# Reading the interface of a minibinder for a winged helix regulator

The starting design is a 66-residue minibinder that lays one strand alongside a strand of its target, a winged helix-turn-helix transcriptional regulator from Candidatus Verstraetearchaeota.

Target sequence: MSRLLKKYIKSIIEVYLLDGRIIRGRLVQIDEETMDIFLENCIDSEGRSSPATVIMGGSVLYINILSPPSKETLEDRILRILANNSNITIAEIAKILNIKPSSVRSAISRLKKKGLLFGNEANIEKNK

Starting design: EYVDVPLELVRRTRISDNVYQYEYKFELDGVPFRLIPPPISGEPQEGEVRIRRNGRRYTIEFTVRN

Folding the sequences together gives this model.
Amino acid sequence: MSRLLKKYIKSIIEVYLLDGRIIRGRLVQIDEETMDIFLENCIDSEGRSSPATVIMGGSVLYINILSPPSKETLEDRILRILANNSNITIAEIAKILNIKPSSVRSAISRLKKKGLLFGNEANIEKNK
Amino acid sequence: EYVDVPLELVRRTRISDNVYQYEYKFELDGVPFRLIPPPISGEPQEGEVRIRRNGRRYTIEFTVRN
């Protein structure tokens, strides 16, 4: 199992936990001995975000792979900023990334269409 | 090479009789991490995390005392 999952490093995955929660993030690392899973730019089914999450082996019910492995995209950079900053505005994201606000809006629209935003993140356009 | 980090309990969820799934927070290199260990029977007394970094790879050792 772990050797197959290693092929999906840099993929977006969903990890289903034994307590009924779902954590979505970018797969960074798997410890093949323990099956510990390292994710970045995470958001859970309750709307809580984290720049990094470690899910230790034994906590996982199952995993969905949502994307092929890829280099970090603008969308991934935005997800990282959202995971690290509650209540951040589109203008502030654009300033951090040194790009136009319209590019940030477009990327957020794509993230929404892909179902990669939870809760308050889905309303970022409404808040600013 | 190894760093001992303090853990902050964030969440405890009962998944069956006397079995709980916990979530902790810790900070490494200025980055707040969430840590979700395997379910624990009873209440954990203490938990320690040791982190080894080798390039871009991390190894997490989580230990609980009951």

All structures and binding effects here come from computation, not experiment.

In binder strand 3, Arg34 and Ile36 form backbone hydrogen bonds with target Ala52, Val54 and Met56. Binder Phe33, Leu35, Tyr58, Ile60 and Phe62 cover a hydrophobic patch made of target Phe38, Val54 and Met56, while strands 1 and 2 meet target Leu18, Asp19 and Arg21. Each variant is built on the current lead, initially the starting design, and its replacements are kept only if it becomes the new lead.

## The paired strand and its charged neighbors

Problem. In Val10→Tyr + Arg34→Thr, the original valine grazes target Arg48. The arginine forms a salt bridge with target Asp44 but lies near target Arg21 and Arg48. What is the predicted effect on binding?

Solution. Neutral. Tyr10 rests against target Arg48, and Thr34 hydrogen-bonds to target Ser50 while keeping the strand paired. New contacts and reduced repulsion may offset the lost salt bridge.

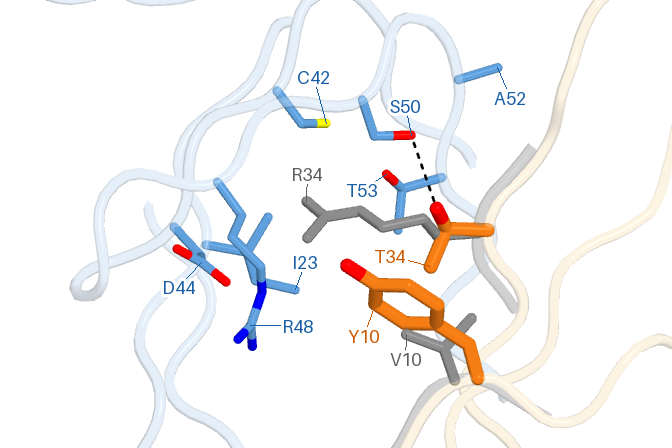
Val10→Tyr + Arg34→Thr near target Asp44, Arg48 and Ser50, with old side chains gray, new ones orange and target residues blue. In every panel, a dashed line is a polar contact in that particular model; the description keeps to bonds found in a majority of the models.

Problem. Binder Ile15 contacts target Leu18 and Asp19, Glu23 forms salt bridges with target Arg21 and Arg48, and Arg57 meets target Gln29 and the Ile30 backbone. Does Ile15→Val + Glu23→Arg + Arg57→Lys enhance binding?

Solution. No, it reduces predicted binding. Arg23 reaches target Asp44, but gives up both original salt bridges and puts positive charge beside target Arg21. That reversal is a likely cost, though Lys57 also loses the hydrogen bond to target Ile30.

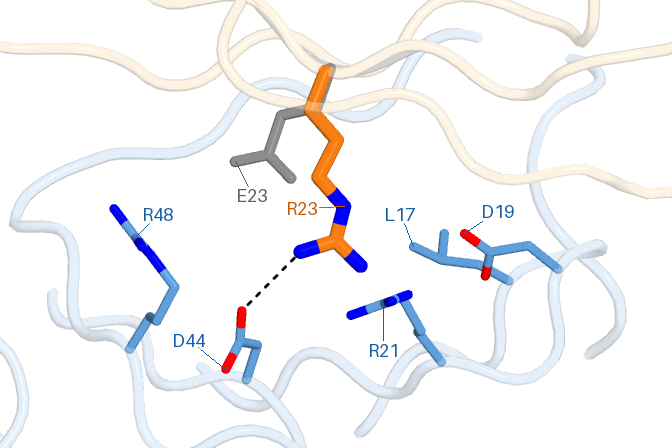
Glu23→Arg among target Arg21, Asp44 and Arg48.

Problem. Binder Phe33 covers target Ala52 and Val54, and Ile36 sits against target Leu17 and Ile55. Does the Phe33→Asp + Ile36→Thr variant bind more tightly than the current lead?

Solution. No; predicted binding is far weaker, and the binder cannot be placed reliably. Putting charged or polar groups against these nonpolar surfaces probably carries a desolvation cost.

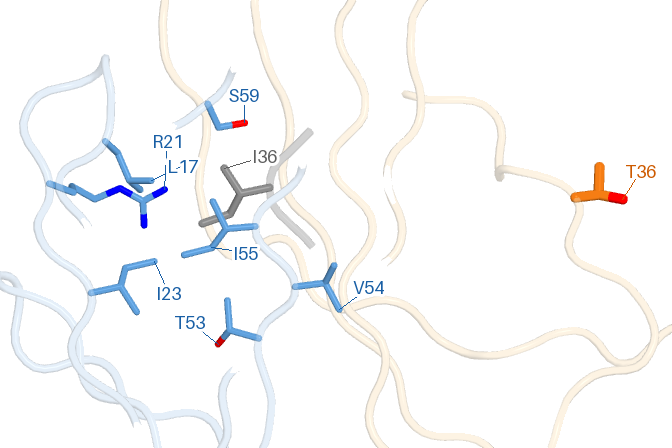
Ile36→Thr near target Leu17, Ile23 and Ile55, with the variant laid onto the earlier design's pose.

Problem. Binder Ile15 lies against target Leu18, Arg34 pairs with target Asp44, and Leu35 contacts target Val54 and Met56. True or false: Ile15→Val + Arg34→Met + Leu35→Trp weakens binding.

Solution. True, it is predicted to be much weaker, with no dependable bound arrangement. Tryptophan may be too bulky beside the paired strands, but its effect cannot be separated from the others.

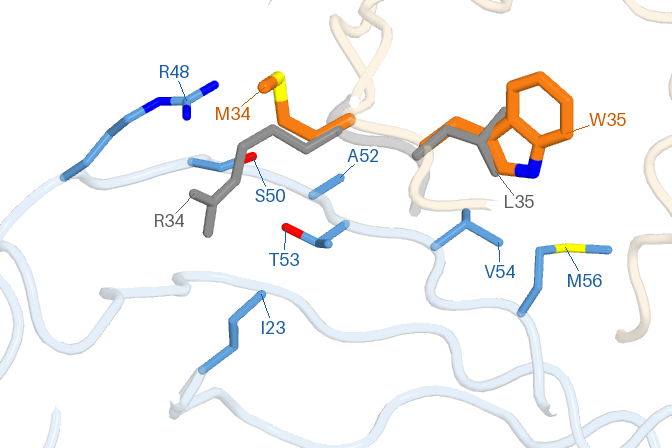
Arg34→Met + Leu35→Trp near target Thr53, Val54 and Met56.

Problem. Binder Val10 skims target Arg48, Gln21 hydrogen-bonds to the backbone of target Asp19, and Arg57 to that of target Ile30. What is the expected effect of Val10→Asp + Gln21→Val + Arg57→Ser?

Solution. Neutral. Asp10 gains a salt bridge with target Arg48, while both hydrogen bonds disappear and binder Ile36 loses contact with target Leu17 and Ser59. Gains and losses plausibly cancel.

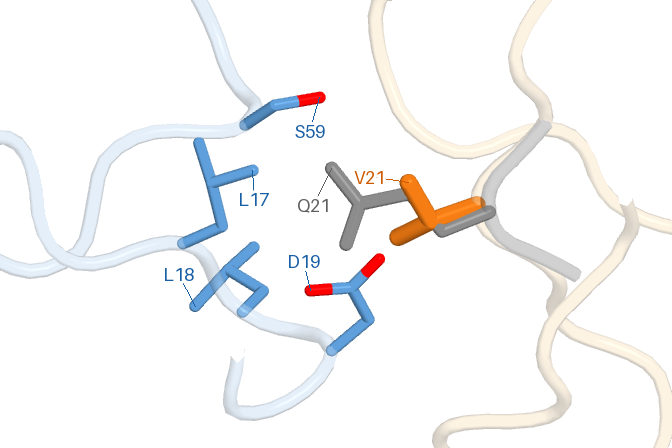
Gln21→Val beside target Leu18 and Asp19.

## Around target Phe38, Val54 and Met56

Problem. Binder Ile15 touches target Leu18 and Asp19, and Ile60 touches target Phe38 and Val54. Does Ile15→Leu + Ile60→Val enhance binding?

Solution. No, computed binding is about the same. Both side chains keep their partners, as might be expected of conservative replacements, although binder Gln21 loses its hydrogen bond to target Asp19.

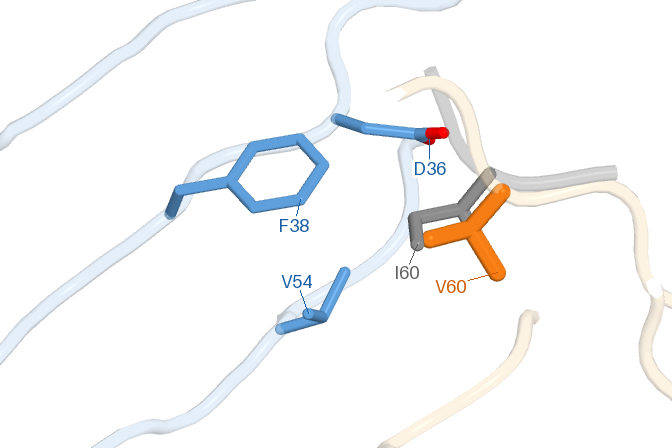
Ile60→Val beside target Phe38 and Val54.

Problem. Binder Leu35 nestles against target Val54 and Met56, whereas Val10 and Thr59 only brush target Arg48 and Asp31, respectively. Does Val10→Arg + Leu35→Ala + Thr59→Phe give tighter binding than the current lead?

Solution. No; modelled binding is weaker. Ala35 scarcely reaches target Val54 and loses Met56, Arg10 sits near the like charge of target Arg48, and Phe59 adds little contact. Lost hydrophobic packing and added repulsion could both contribute.

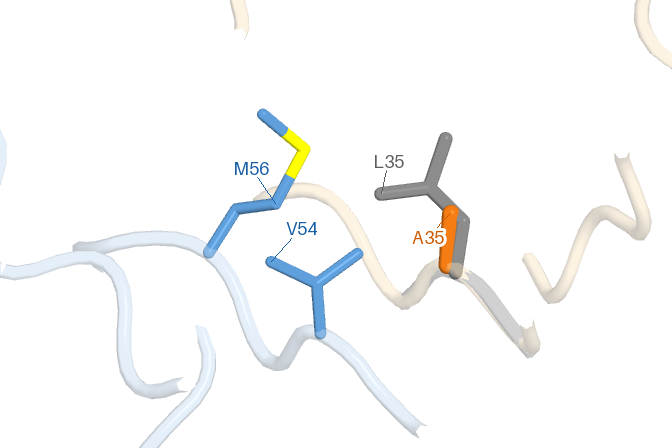
Leu35→Ala opposite target Val54 and Met56.

Problem. Binder Phe33 contacts target Ala52 and Val54, and Ile60 contacts target Phe38 and Val54. True or false: Phe33→Trp + Ile60→Val makes a weaker binder.

Solution. False, it is predicted to be stronger, and becomes the current lead. Trp33 keeps the old contacts and extends to target Phe38, while Val60 retains its partners. The larger ring is a plausible explanation, since Val60 earlier appears in a neutral variant, but the two may cooperate.

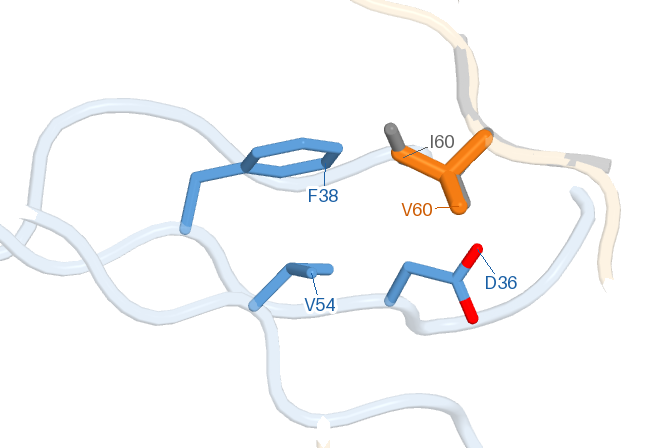
Ile60→Val with target Asp36, Phe38 and Val54.

Problem. Binder Pro39 rests on target Leu18, Arg57 now only grazes target Gln29 and Ile30, and Val60 meets target Phe38 and Val54. What is the predicted effect of Pro39→Ala + Arg57→Ile + Val60→Ile?

Solution. Negative. Ile60 adds contact with target Met56, but Ala39 largely loses target Leu18, and Ile57 remains peripheral. Binder residues 36 and 37 lose their backbone hydrogen bonds to target Ser59, suggesting that the rigid proline may help shape this loop.

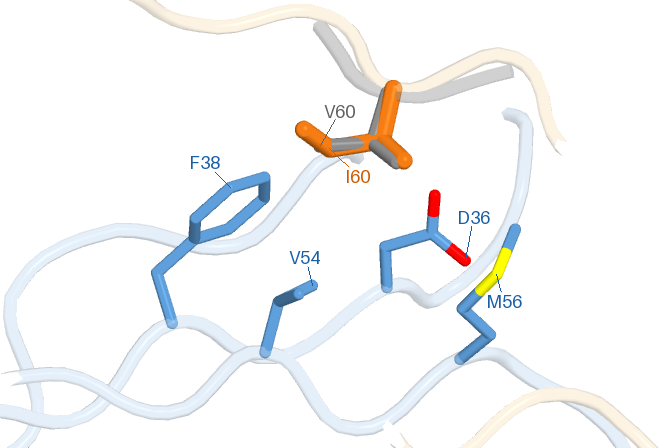
Val60→Ile near target Phe38, Val54 and Met56.

## The target loop at Leu18 and Asp19

Problem. Binder Ile15 leans on target Leu18 and Asp19, while Gly47, in strand 4, has no consistent target contact. Does Ile15→Leu + Gly47→Ala enhance binding?

Solution. Yes, it enhances predicted binding, and this variant becomes the current lead. Leu15 keeps the same partners, Ala47 stays off the interface, and binder Pro38 gains contact with target Gly58. The contacts explain little, particularly as Leu15 also occurs in a neutral variant. Alanine might steady strand 4.

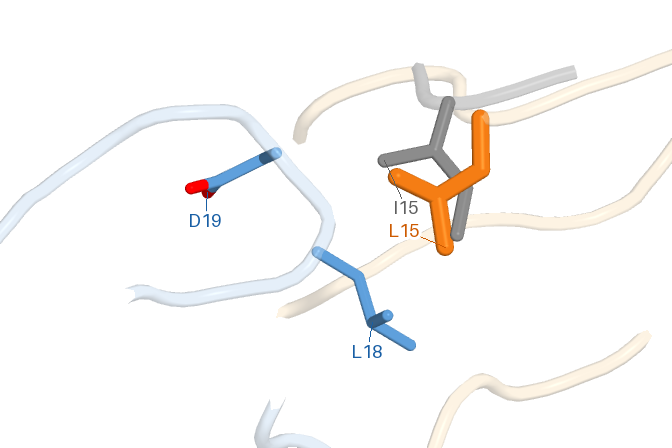
Ile15→Leu against target Leu18 and Asp19.

Problem. Binder Leu15 touches target Leu18 and Asp19, Gln21 now hydrogen-bonds to both their backbones, and Trp33 reaches target Phe38. Does the Leu15→Val + Gln21→Leu + Trp33→Phe variant bind more tightly?

Solution. No; binding is expected to be weaker. Val15 and Leu21 both contact the loop, but leucine's side chain cannot supply the hydrogen bonds, and Phe33 falls short of target Phe38. Either loss could matter.

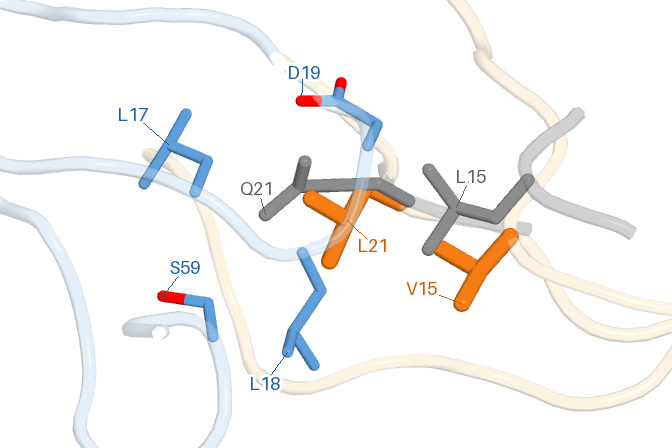
Leu15→Val + Gln21→Leu near target Leu18, Asp19 and Ser59.

Problem. Binder Leu15 and Pro39 both contact target Leu18, and Leu15 also meets target Asp19. True or false: Leu15→Phe + Pro39→Val weakens binding.

Solution. True, computed binding is weaker. Both new residues still touch target Leu18, but Phe15 loses Asp19. The ring may fit less well, or the binder loop may miss proline's constraint.

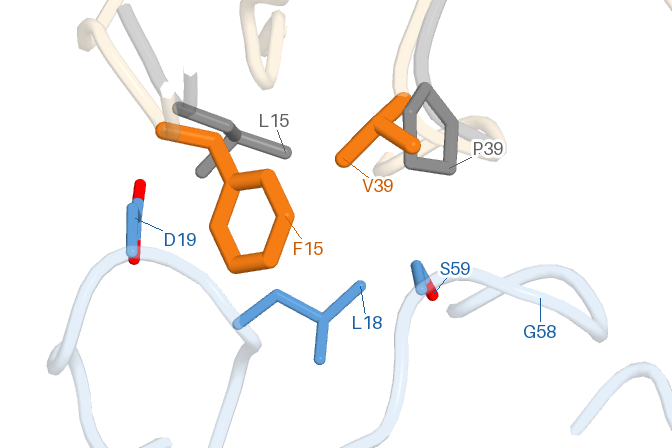
Leu15→Phe + Pro39→Val around target Leu18, Asp19 and Gly58.

## Binder strand 3 and its flanks

Problem. Binder Arg11 forms a salt bridge with target Glu46 and lies against target Arg21, while the Arg34 side chain now rests on target Thr53. What is the modelled effect of Arg11→Lys + Arg34→Lys?

Solution. Neutral. Lys11 reproduces the old contacts, and Lys34 adds target Ser50 and a salt bridge to Asp44. With charge and backbone pairing preserved, the additions apparently matter little.

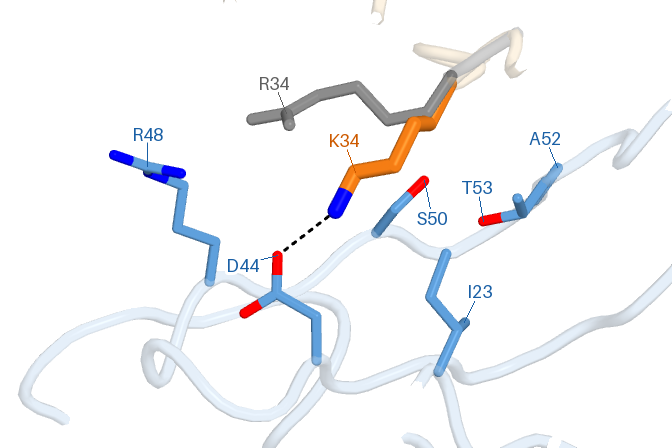
Arg34→Lys near target Asp44, Ser50 and Thr53.

Problem. Binder Trp33 spans target Phe38, Ala52 and Val54, and Arg34 contacts target Thr53. Does Trp33→Leu + Arg34→Ile enhance binding?

Solution. No, it greatly reduces predicted binding. Ile34 preserves the backbone pairing and the Thr53 contact, but Leu33 retains only target Ala52. Uncovering the hydrophobic patch is a likely cost, though binder Gln21 also rearranges its hydrogen bonds.

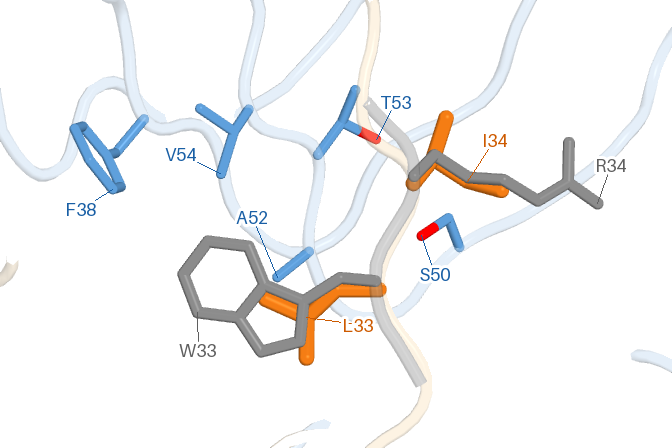
Trp33→Leu + Arg34→Ile opposite target Phe38, Ala52, Thr53 and Val54.

Problem. Binder Val10 is at the fringe of target Arg48, and Pro32 sits against target Pro51. Does the Val10→Phe + Pro32→Ile variant bind more tightly than the current lead?

Solution. No; predicted binding is weaker. Phe10 makes fuller contact with target Arg48, but Ile32 only skims target Ser50, Pro51 and Ala52. Since an aromatic residue at position 10 is tolerated in an earlier variant, losing proline's fit seems the likelier cause.

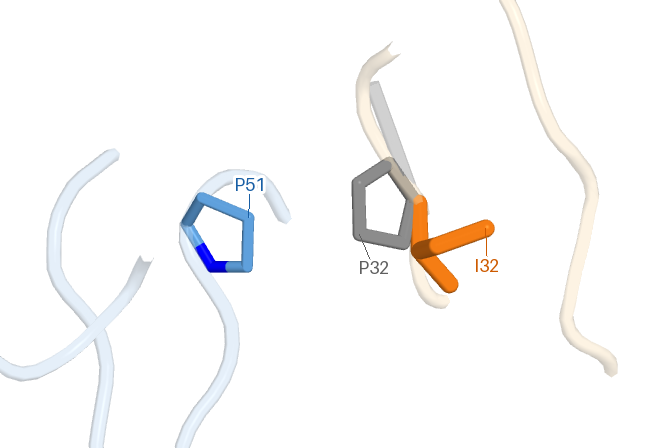
Pro32→Ile beside target Pro51.

Problem. Binder Tyr2 has no lasting target contact, Pro37 lightly touches target Met56 and Ser59, and Arg57 brushes target Gln29 and Ile30. True or false: Tyr2→Trp + Pro37→Ala + Arg57→Asp makes a weaker binder.

Solution. False, it is modelled as stronger, and becomes the current lead. The Ala37 backbone hydrogen-bonds to target Ser59, Asp57 settles against target Gln29, and Trp2 stays off the interface. Alanine may let the loop adjust, but no single replacement can be credited.

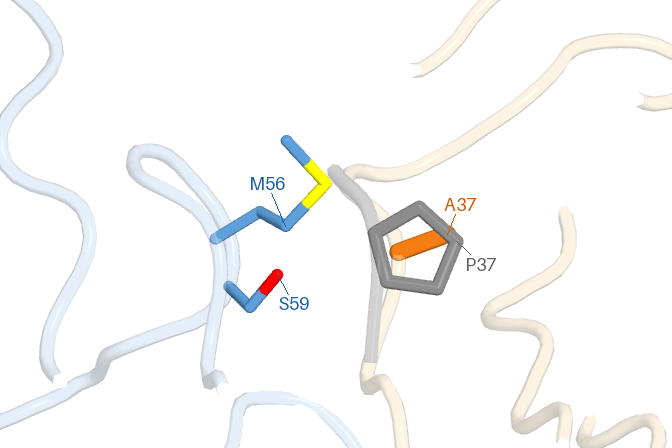
Pro37→Ala near target Met56 and Ser59.

Problem. Binder Pro32 meets target Pro51, Trp33 reaches target Phe38, and Ala37 hydrogen-bonds to target Ser59. What is the predicted effect of Pro32→Leu + Trp33→Phe + Ala37→Thr?

Solution. Strongly negative. Leu32 makes only glancing contacts, Phe33 loses target Phe38, and Thr37 lacks the hydrogen bond. Loosening both ends of the paired strand together may explain the size of the drop.

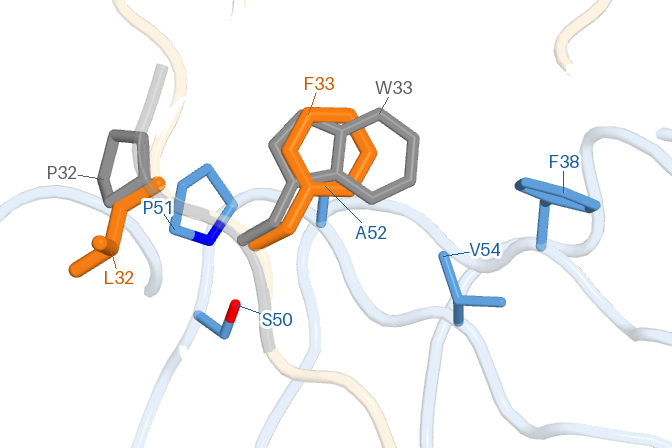
Pro32→Leu + Trp33→Phe near target Phe38, Pro51 and Ala52.

Problem. Binder Ile36 now fits among target Leu17, Ile23 and Ile55, and Asp57 contacts target Gln29. Does Ile36→Gln + Asp57→Thr enhance binding?

Solution. No, it reduces computed binding. Both positions keep those neighbors, and Gln36 adds a hydrogen bond to target Arg21, but binder residues 36 and 37 lose theirs to target Ser59. An amide probably suits this nonpolar site poorly.

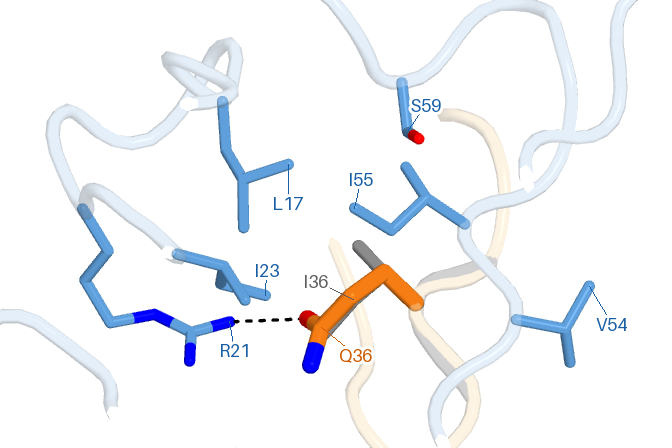
Ile36→Gln among target Leu17, Arg21, Ile23 and Ile55, with the old binder laid onto the new pose.

## The whole interface

The best design carries Tyr2→Trp + Ile15→Leu + Phe33→Trp + Pro37→Ala + Gly47→Ala + Arg57→Asp + Ile60→Val. It is predicted to bind far better than the starting design, with a confidently modelled interface.

Final design: EWVDVPLELVRRTRLSDNVYQYEYKFELDGVPWRLIAPPISGEPQEAEVRIRRNGRDYTVEFTVRN

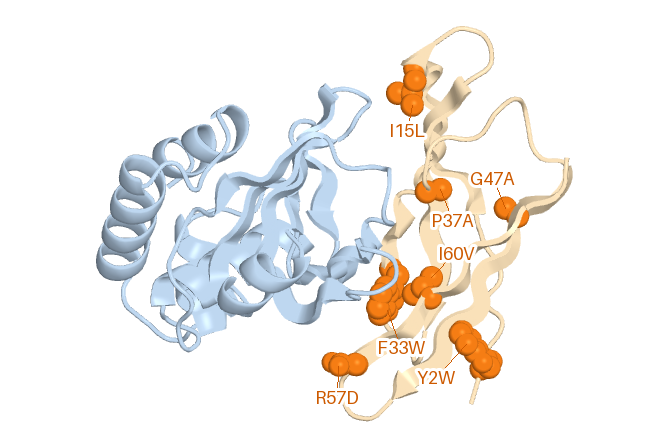
The final complex, with the target pale blue, the binder pale orange and side chains that differ from the start as orange spheres.

The predictions favor a binder that pairs its backbone at positions 34 and 36 with target Ala52, Val54 and Met56, and surrounds that pairing with fitted hydrophobic side chains. These include a large aromatic at 33, preferably tryptophan, leucine at 35 and isoleucine at 36, supported by Tyr58, Val60 and Phe62. At the flanks, they favor prolines at 32 and 39, leucine at 15, and a small residue at 37 whose backbone reaches target Ser59. An acidic residue at 23 complements target Arg21 and Arg48, while binder positions 10, 34 and 57 accept some variety.

Because replacements come in groups, these individual preferences remain inferences. The predictions argue against positive charge at 23, polar side chains at 33 or 36, a smaller residue at 33, a large size change at 35, and removal of either flanking proline.